A glutamate on a helix of the target, a bacterial DUF3253 domain-containing protein, lay where the heavy-chain binding loops of the starting antibody Fv converged.

Target sequence: MTDPHAISATIDALLAERASGKTICPSEVARKLGGEAWRDLMQPVRDVAAERSDAGELEVTHRGEKVDPRNPGGPIRLGRPGGV

Starting design: VH: EVQLVQSGAEVKKPGASVKVSCKASGYTFTNYRYHWVRQAPGQGLEWIGYISPYIGTITYARKFQGRVTMTADTSTSTVYMELSSLRSEDTAVYYCARGLSRRPRALPYWGQGTLVTVSS VL: DVQVTQSPSSLSASVGDRVTITCRSSQSLLFLGGENKLSWYLHKPGKAPQLLIYEASNRASGVPDRFSGSGSGTDFTLTISSLQPEDFATYYCQQTYSAEGTFGQGTKVEIK

This is the structural model for those sequences.
């Protein structure tokens, strides 16, 4: 079962463990929350990231550039807005 | 029809807390983000923060960080804003507002406003 | 932090006048999908604010054609093509690019 609250909280917890300017990948979130079923959480994680990016709460990048998380052109990273 | 009905006016002393409620009806409560905005006498609109009942995120304006708490109760379709350590400057009309969706942040729907008066 | 500043702070106008209000942002509000994260509101004493324009140029449902929004990036304009008696109010821009959705200081439109 996907829980948007749990996914969002996990993103925040993982980012809080990182130094300013550092990012995480969606699979880190999925693995921390989903154990062996983590692959099933990959799309839900991307969906939460997209919603939060739209709201200015989260920054989604590909190769260091901000991208639309729904059409990123490749693997994405999740970070705090403005790199902080 | 979309409605946001707020709790009634409050009179408080400095140092107290106030909790304003905003009951939503006419739509699926969790499909939207809920904002709080105030206007003090003679002042402009001031954004306080928002809460997303669906995703669980909460954001407060930096000015209010540490004094404001926003909560949501999905069973009653109600959002709350509690402001603590009240000062006379907190005298204002407090509005709740609903966004267009969980994503866009324009505010087409507003509650009627709740006057909070802080006086000794 | 993203700040928006309106100009003028107030203006006097007559019914039928064309009114222009500007909003300037400390940073670009142009988002990845091409939308500008700026909205305009009308506010009268004793009433809730009313959304007029969202994403810089889209009229909200039920808003008359005399209201239009334009601009991109850091500079935005609200235009009232022919001021009506009900348009005497205070107008606010709001940026929603950052999570802290800040309002401009307001522009009061008064009867001349």
């Amino acid at each position: 079962m996907t829980d948007p609250h749990a996914i969002s909280a996990t993103i925040d917890a993982l980012l809080a463990e990182r130094a300013s300017g550092k990012t995480i990948c969606p699979s880190e979130v999925a693995r921390k929350l989903g154990g062996e079923a983590w692959r099933d959480l990959m799309q839900p994680v991307r969906d939460v990231a997209a919603e939060r990016s739209d709201a200015g709460e989260l920054e989604v990048t590909h190769r260091g550039e901000k991208v639309d998380p729904r059409n990123p052109g490749g693997p994405i990273r999740l970070g705090r807005p403005g790199g902080v | 029809e979309v409605q946001l009905v707020q709790s009634g006016a409050e009179v408080k002393k400095p140092g107290a807390s106030v909790k304003v409620s905003c009951k939503a009806s006419g739509y699926t409560f969790t499909n939207y983000r809920y904002h709080w905005v105030r206007q003090a006498p003679g002042q402009g609109l001031e954004w306080i923060g928002y809460i997303s009942p669906y995703i669980g995120t909460i954001t407060y304006a930096r000015k209010f960080q540490g004094r404001v708490t926003m909560t949501a109760d999905t069973s009653t379709s109600t959002v709350y804003m509690e402001l603590s350590s009240l000062r006379s400057e907190d005298t204002a009309v407090y509005y709740c507002a609903r966004g267009l969706s969980r994503r866009p942040r324009a505010l087409p729907y507003w509650g009627q406003g709740t006057l909070v008066t802080v006086s000794s | 932090d993203v700040q928006v500043t309106q100009s003028p702070s107030s203006l006097s106008a007559s019914v039928g006048d064309r009114v222009t209000i500007t909003c300037r942002s400390s940073q670009s509000l142009l988002f990845l999908g091409g939308e500008n994260k700026l909205s305009w509101y009308l506010h009268k004493p004793g009433k809730a604010p009313q959304l007029l324009i969202y994403e810089a140029s889209n009229r909200a449902s039920g808003v008359p054609d005399r209201f239009s929004g334009s601009g991109s990036g850091t500079d935005f304009t609200l235009t009232i093509s022919s001021l009506q008696p009900e348009d005497f109010a205070t107008y606010y821009c709001q940026q929603t690019y950052s999570a802290e959705g800040t309002f401009g200081q307001g522009t009061k439109v008064e009867i001349k």

All structures and binding outcomes here were predicted by a model, not measured. H: and L: mark the binder's heavy and light chains, target residues have no prefix, and numbering is sequential along each chain.

That glutamate, E51, formed salt bridges with H:R33 and H:R102. Nearby, D54 paired with H:R103, while E57 met H:R33, H:Y50 and H:T57. H:I55 rested against P4, V48, E51 and R52. This design was the first reference, the running best on which edits were made and judged.

Design 1 made H:R102N and H:R103N in CDR-H3, and computed binding went down sharply. The arginines had paired with E51 and D54, and no reliable complex was predicted without them. Short, neutral asparagines probably served this acidic patch poorly.

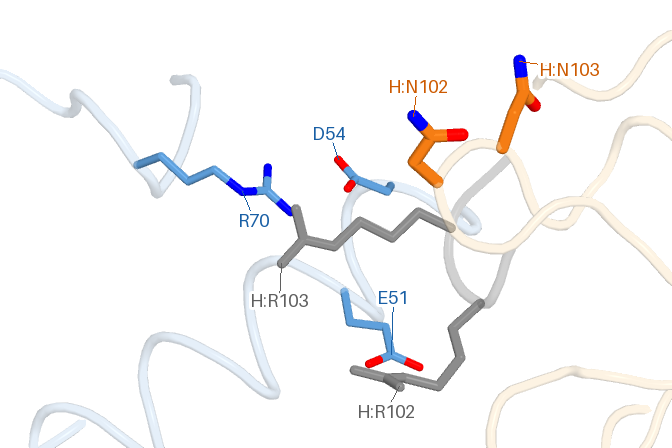
H:R102N and H:R103N overlaid on the earlier pose near E51, D54 and R70, with old side chains gray, new ones orange and target residues blue. Here and below, any dashes link polar atoms that lie close in one sampled model; a bond that most other predictions lack is treated as absent in the text.

Design 2 made L:L32V and L:K37R in CDR-L1. Computed binding went up, making it the reference. The valine touched V67 and D68, where leucine had touched K66 and V67. The lysine had only grazed D54, but the longer arginine hydrogen-bonded to its backbone, and L:Y97 gained a hydrogen bond to K66. Either edit could have contributed.

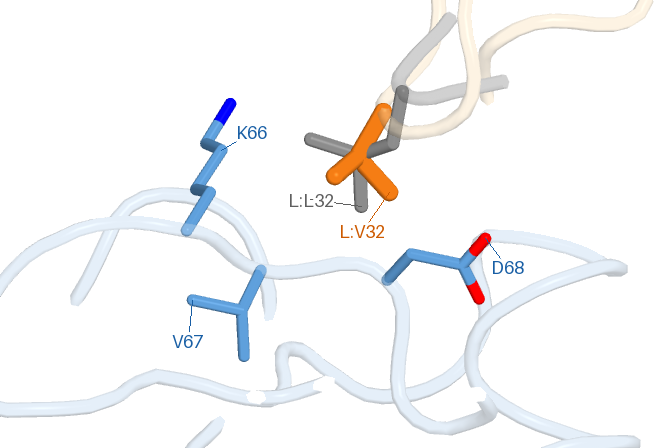
L:L32V beside K66, V67 and D68.

With L:F31R and L:R37G, design 3 sent computed binding far down. The phenylalanine ring had lain against S53 and D54, whereas arginine only brushed D54, and glycine gave up the backbone hydrogen bond. A nearby positive charge apparently could not replace that close fit.

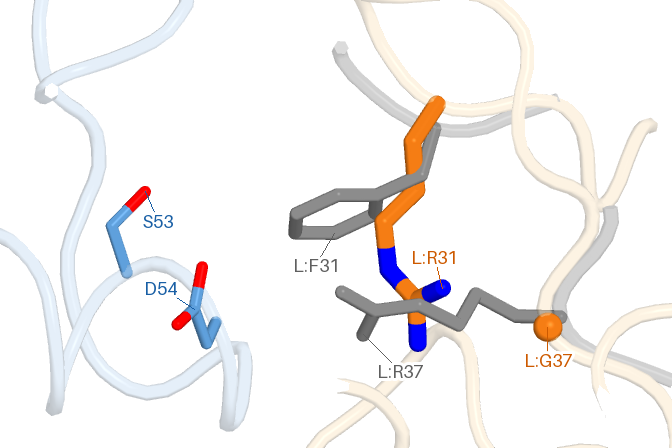
L:F31R and L:R37G beside S53 and D54.

Design 4 paired H:Y54M with L:V32E, and computed binding fell steeply. The tyrosine had contacted P4 and H5, and the valine V67 and D68. The new placement was uncertain, but repulsion between glutamate and D68 was a plausible cause.

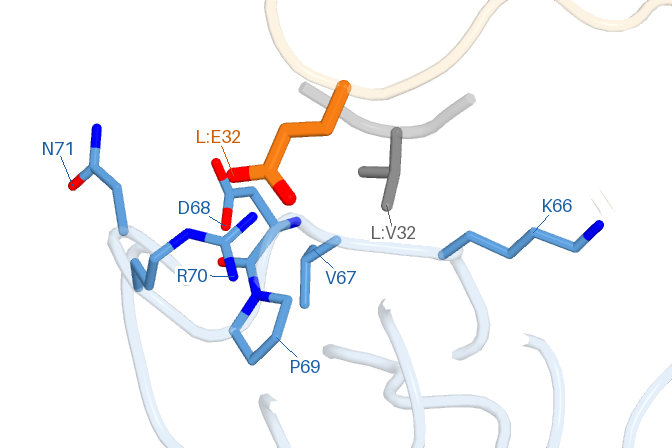
L:V32E overlaid on the earlier pose near K66, V67 and D68.

H:Y50F, H:R102Q and L:R37F in design 5 took computed binding far down. No dependable pose emerged. The edits removed the hydroxyl that bonded to E57, the charge that paired with E51 and the donor to the D54 backbone, losses whose costs could not be separated.

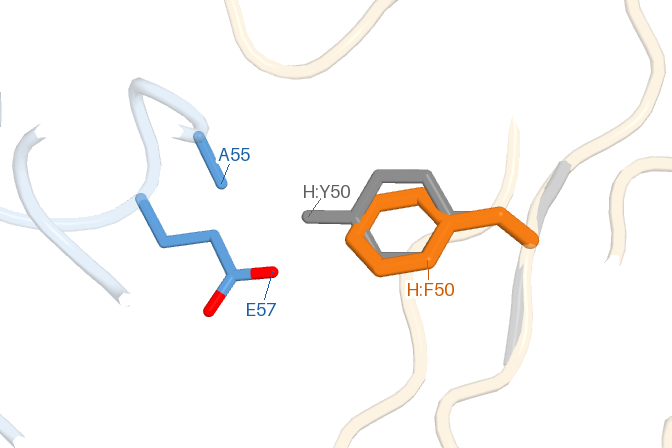
H:Y50F overlaid on the earlier pose near A55 and E57.

Design 6 introduced H:N31D and H:I55L. Computed binding rose, and both were carried forward. In CDR-H2, the reference's isoleucine had touched only E51 and R52, while leucine also reached P4 and V48, as isoleucine had at the start. Its different branching may have suited this partly nonpolar patch, although H:T57 lost its packing against E57. Position H:31 made no lasting contact in either form.

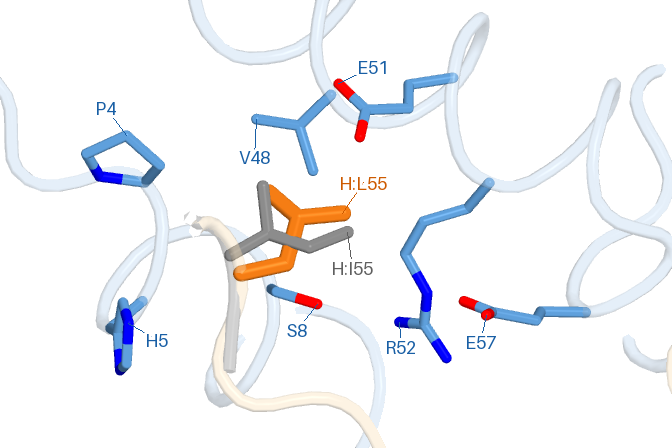
H:I55L among P4, V48, E51 and R52.

Design 7 changed CDR-H2 with H:Y54Q, H:L55S and H:G56Y, and computed binding dropped sharply. The binder could not be placed reliably. Polar replacements probably gave up the packing around P4 and V48, and tyrosine may have crowded the spot where the glycine backbone had bonded to H5.

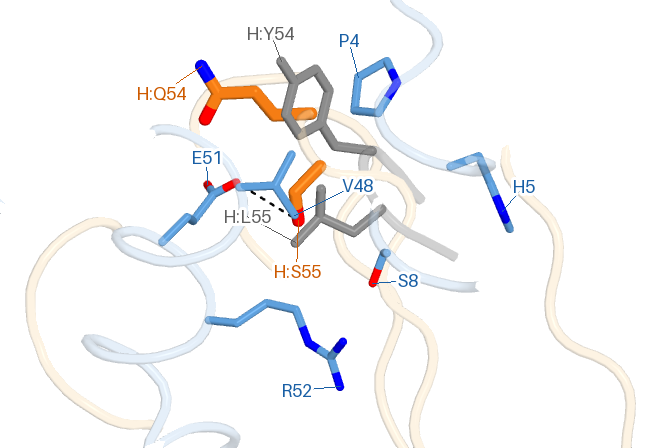
H:L55S and H:Y54Q near P4, H5, V48 and E51.

After H:L55Q, H:R102K and H:R103W in design 8, computed binding went far down. With no trustworthy pose to inspect, the suspected losses were leucine's nonpolar fit and the arginines' pairing with E51 and D54, although lysine kept a positive charge.

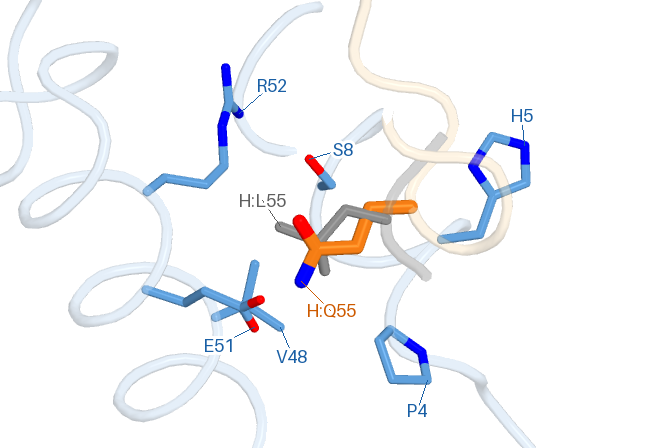
H:L55Q near P4, V48, E51 and R52.

Design 9 combined H:L55N, H:G56S and L:Y97S, and computed binding fell heavily. The complex was again uncertain. Asparagine put a polar group in leucine's place, and serine in CDR-L3 was probably too short to keep tyrosine's hydrogen bond to K66.

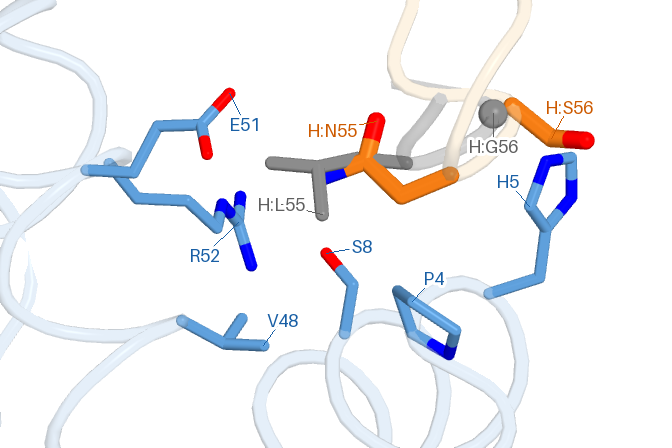
H:L55N and H:G56S overlaid on the earlier pose near P4, H5, V48 and R52.

Design 10 carried H:Y54R, H:R105Q and L:E100V. Computed binding went up, and it became the reference. H:R54 kept tyrosine's contact with P4 and turned simple contact with E51 into a salt bridge. H:Q105 hydrogen-bonded to the A55 backbone, where arginine had found no steady partner, and L:100 stayed out of contact. These gains seemingly outweighed the loss of CDR-H2 backbone bonds to H5 and of the bridge from H:R102 to E51.

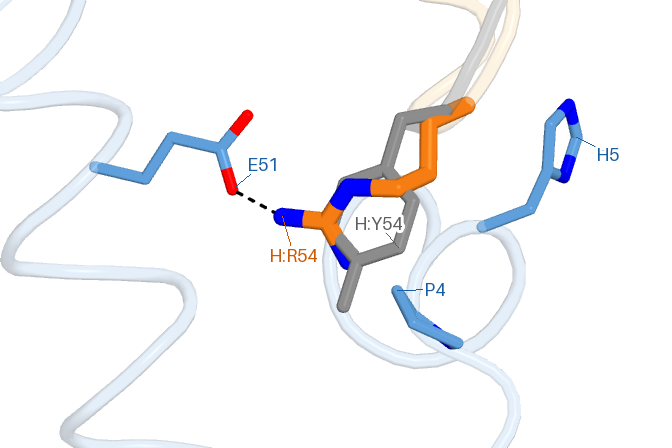
H:Y54R beside P4, H5 and E51.

H:Y50I, H:R102E and L:V32Y in design 11 left computed binding about level, so the reference stood. Isoleucine lost the hydrogen bond to E57, and glutamate lost the salt bridge that H:R102 had by then formed with D54. The new tyrosine, however, hydrogen-bonded to S53 and D54 and lay along K66 through P69. Light-chain gains may have offset heavy-chain losses.

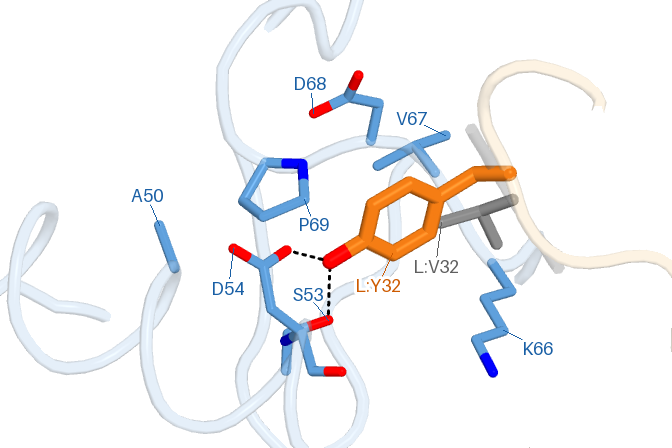
L:V32Y beside S53, D54 and K66 through P69.

Design 12 made H:G99T, H:P104I and L:T96S. Computed binding rose, and all three were kept. None of the new residues steadily touched the target, though proline had touched D54 and A55, so direct contacts did not explain the gain. The loops may have settled differently: H:T57, H:R103 and H:Q105 gained packing against E57, D54 and A55 respectively, while H:R33 lost its bridge to E51.

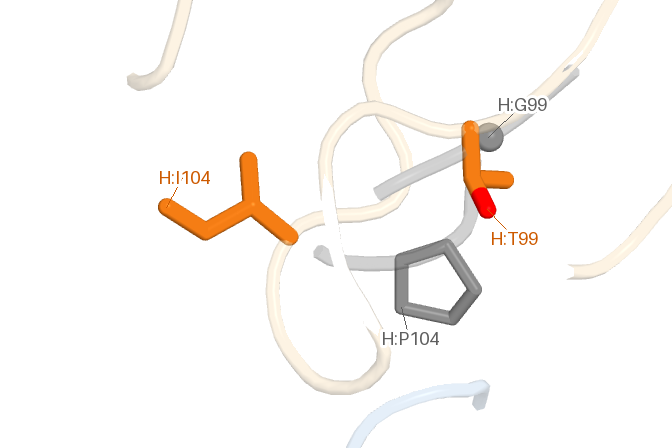
H:P104I and H:G99T, with the old binder overlaid on the new pose and no target residue close enough to draw.

With H:R103Y, L:V32R and L:S98G, computed binding went down in design 13. Tyrosine touched E51 instead of D54, and L:98 still only skimmed A55 and G56. L:R32 bonded to S53 and bridged to D54, but it left K66 and V67 and approached the positive R70, which may have cost more than the new bonds returned.

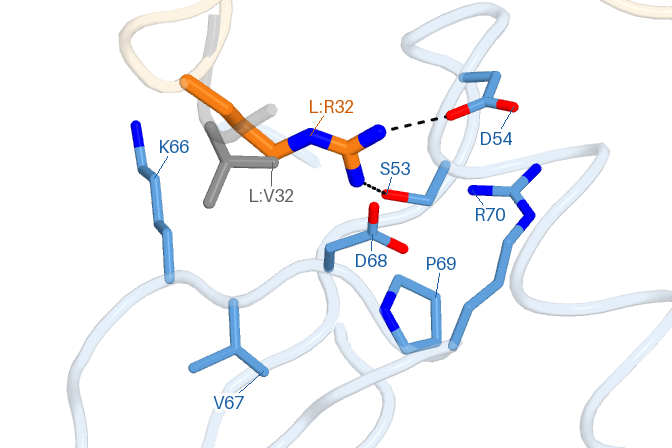
L:V32R near S53, D54, D68 and R70.

Design 14 tried H:L55S, H:Q105R and L:V32F, and computed binding plunged. The replaced residues had covered the V48 patch, A55 and K66 through D68, and no credible arrangement was predicted afterward. As in design 7, serine in place of leucine was a suspect.

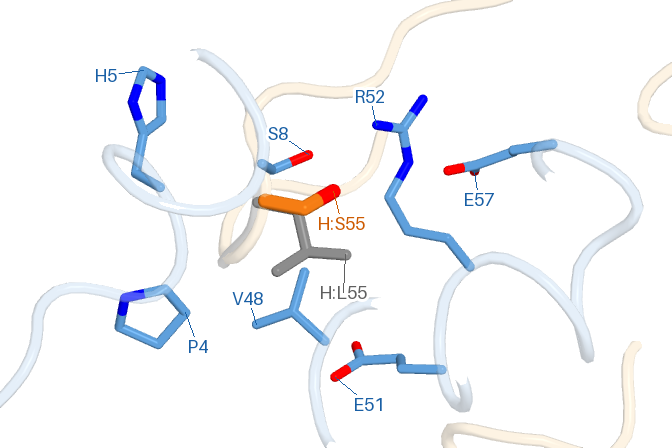
H:L55S overlaid on the earlier pose near P4, V48, E51 and R52.

H:R33N and L:V32N brought computed binding down in design 15. L:N32 kept valine's contacts and added a hydrogen bond to the V67 backbone. In CDR-H1, H:N33 lost both A55 and the salt bridge to E57. That seemed the likelier cause, and new bridges from H:R102 to E51 and L:R37 to D54 did not make up the difference.

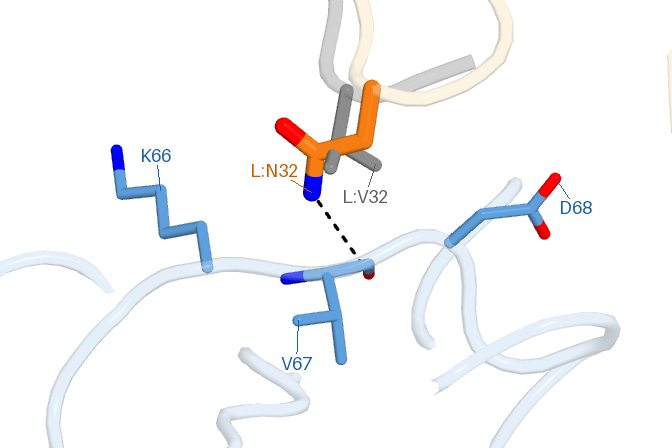
L:V32N beside K66, V67 and D68.

Design 16 joined H:Q105H to L:V32D, and computed binding declined. Histidine preserved glutamine's contact with A55, but aspartate let go of K66 and V67 and touched only D68, itself an acid. That poorer match probably mattered, even though H:R103 regained its bridge to D54.

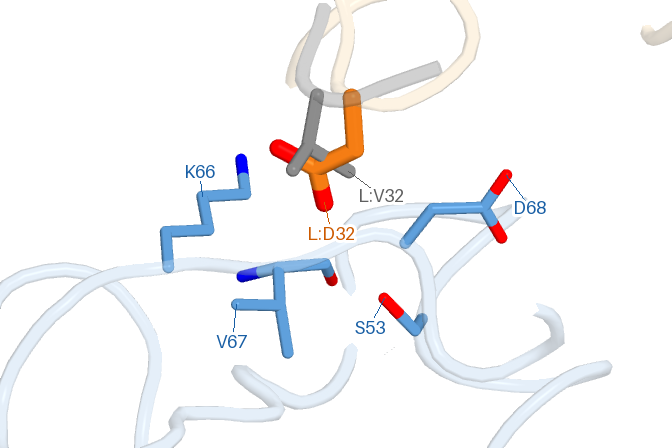
L:V32D near S53, K66, V67 and D68.

In design 17, H:I104P and L:V32S drove computed binding far down. The restored proline touched A55 while H:R33 and H:Q105 lost it, and the small serine no longer held K66, V67 or D68. Salt bridges to E51 and D54 returned, suggesting that they could not compensate for the lost packing.

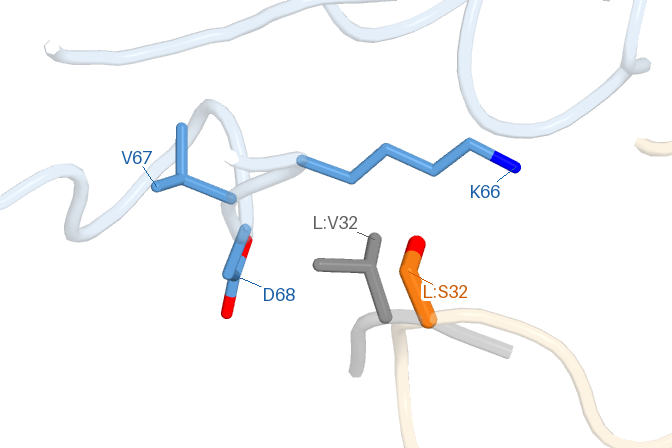
L:V32S near K66, V67 and D68.

Design 18 made H:L55T, H:R103Y and L:F31N, and computed binding went down sharply. The binder shifted on the target. Threonine hydrogen-bonded to E51 but lost P4, V48 and R52, asparagine left S53 and D54 for P81, and tyrosine stayed against D54. H:R54 also lost its contacts with P4 and E51. The larger nonpolar side chains may have helped hold the original pose.

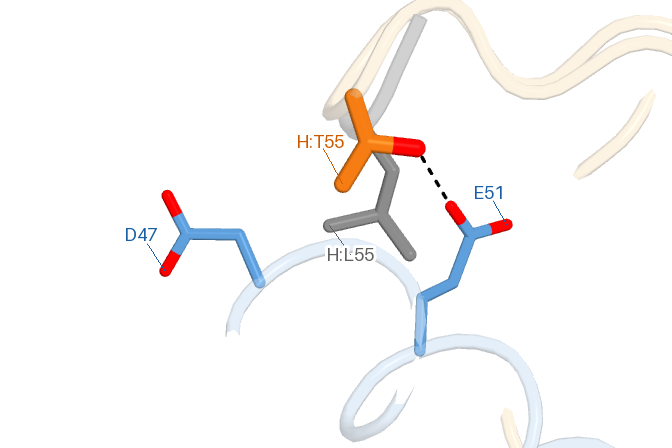
H:L55T near D47 and E51, with the old binder overlaid on the new pose.

The overall best was design 12, with a confidently predicted interface and computed binding far above the start. It carried H:N31D, H:Y54R, H:I55L, H:G99T, H:P104I, H:R105Q, L:L32V, L:K37R, L:T96S and L:E100V.

Final design: VH: EVQLVQSGAEVKKPGASVKVSCKASGYTFTDYRYHWVRQAPGQGLEWIGYISPRLGTITYARKFQGRVTMTADTSTSTVYMELSSLRSEDTAVYYCARTLSRRIQALPYWGQGTLVTVSS VL: DVQVTQSPSSLSASVGDRVTITCRSSQSLLFVGGENRLSWYLHKPGKAPQLLIYEASNRASGVPDRFSGSGSGTDFTLTISSLQPEDFATYYCQQSYSAVGTFGQGTKVEIK

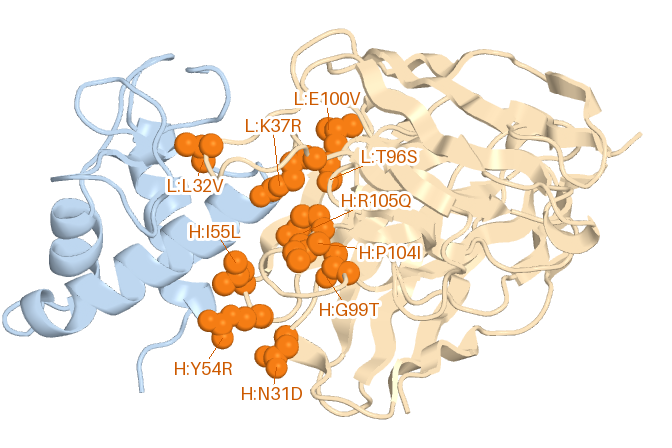
The final complex, with the target pale blue, the binder pale orange and side chains that differ from the start as orange spheres.

The predictions favored meeting the target's acids with arginines and hydrogen-bond donors: H:R54 at E51, H:R33, H:Y50 and H:T57 at E57, and L:R37 at the D54 backbone. H:R102 and H:R103 lay against E51 and D54, while H:Q105 covered A55 and L:Y97 bonded to K66. They also favored nonpolar packing, with leucine at H:55 against P4 and V48, phenylalanine at L:31 against S53 and D54, and valine at L:32 along K66 through D68, where tyrosine remained a possible alternative.

Because edits always came in groups, each preference was an inference. The predictions disfavored designs with polar residues at H:55, charged or small polar residues at L:32, or asparagines in place of the interface arginines, and extra salt bridges did not rescue those that gave up close packing.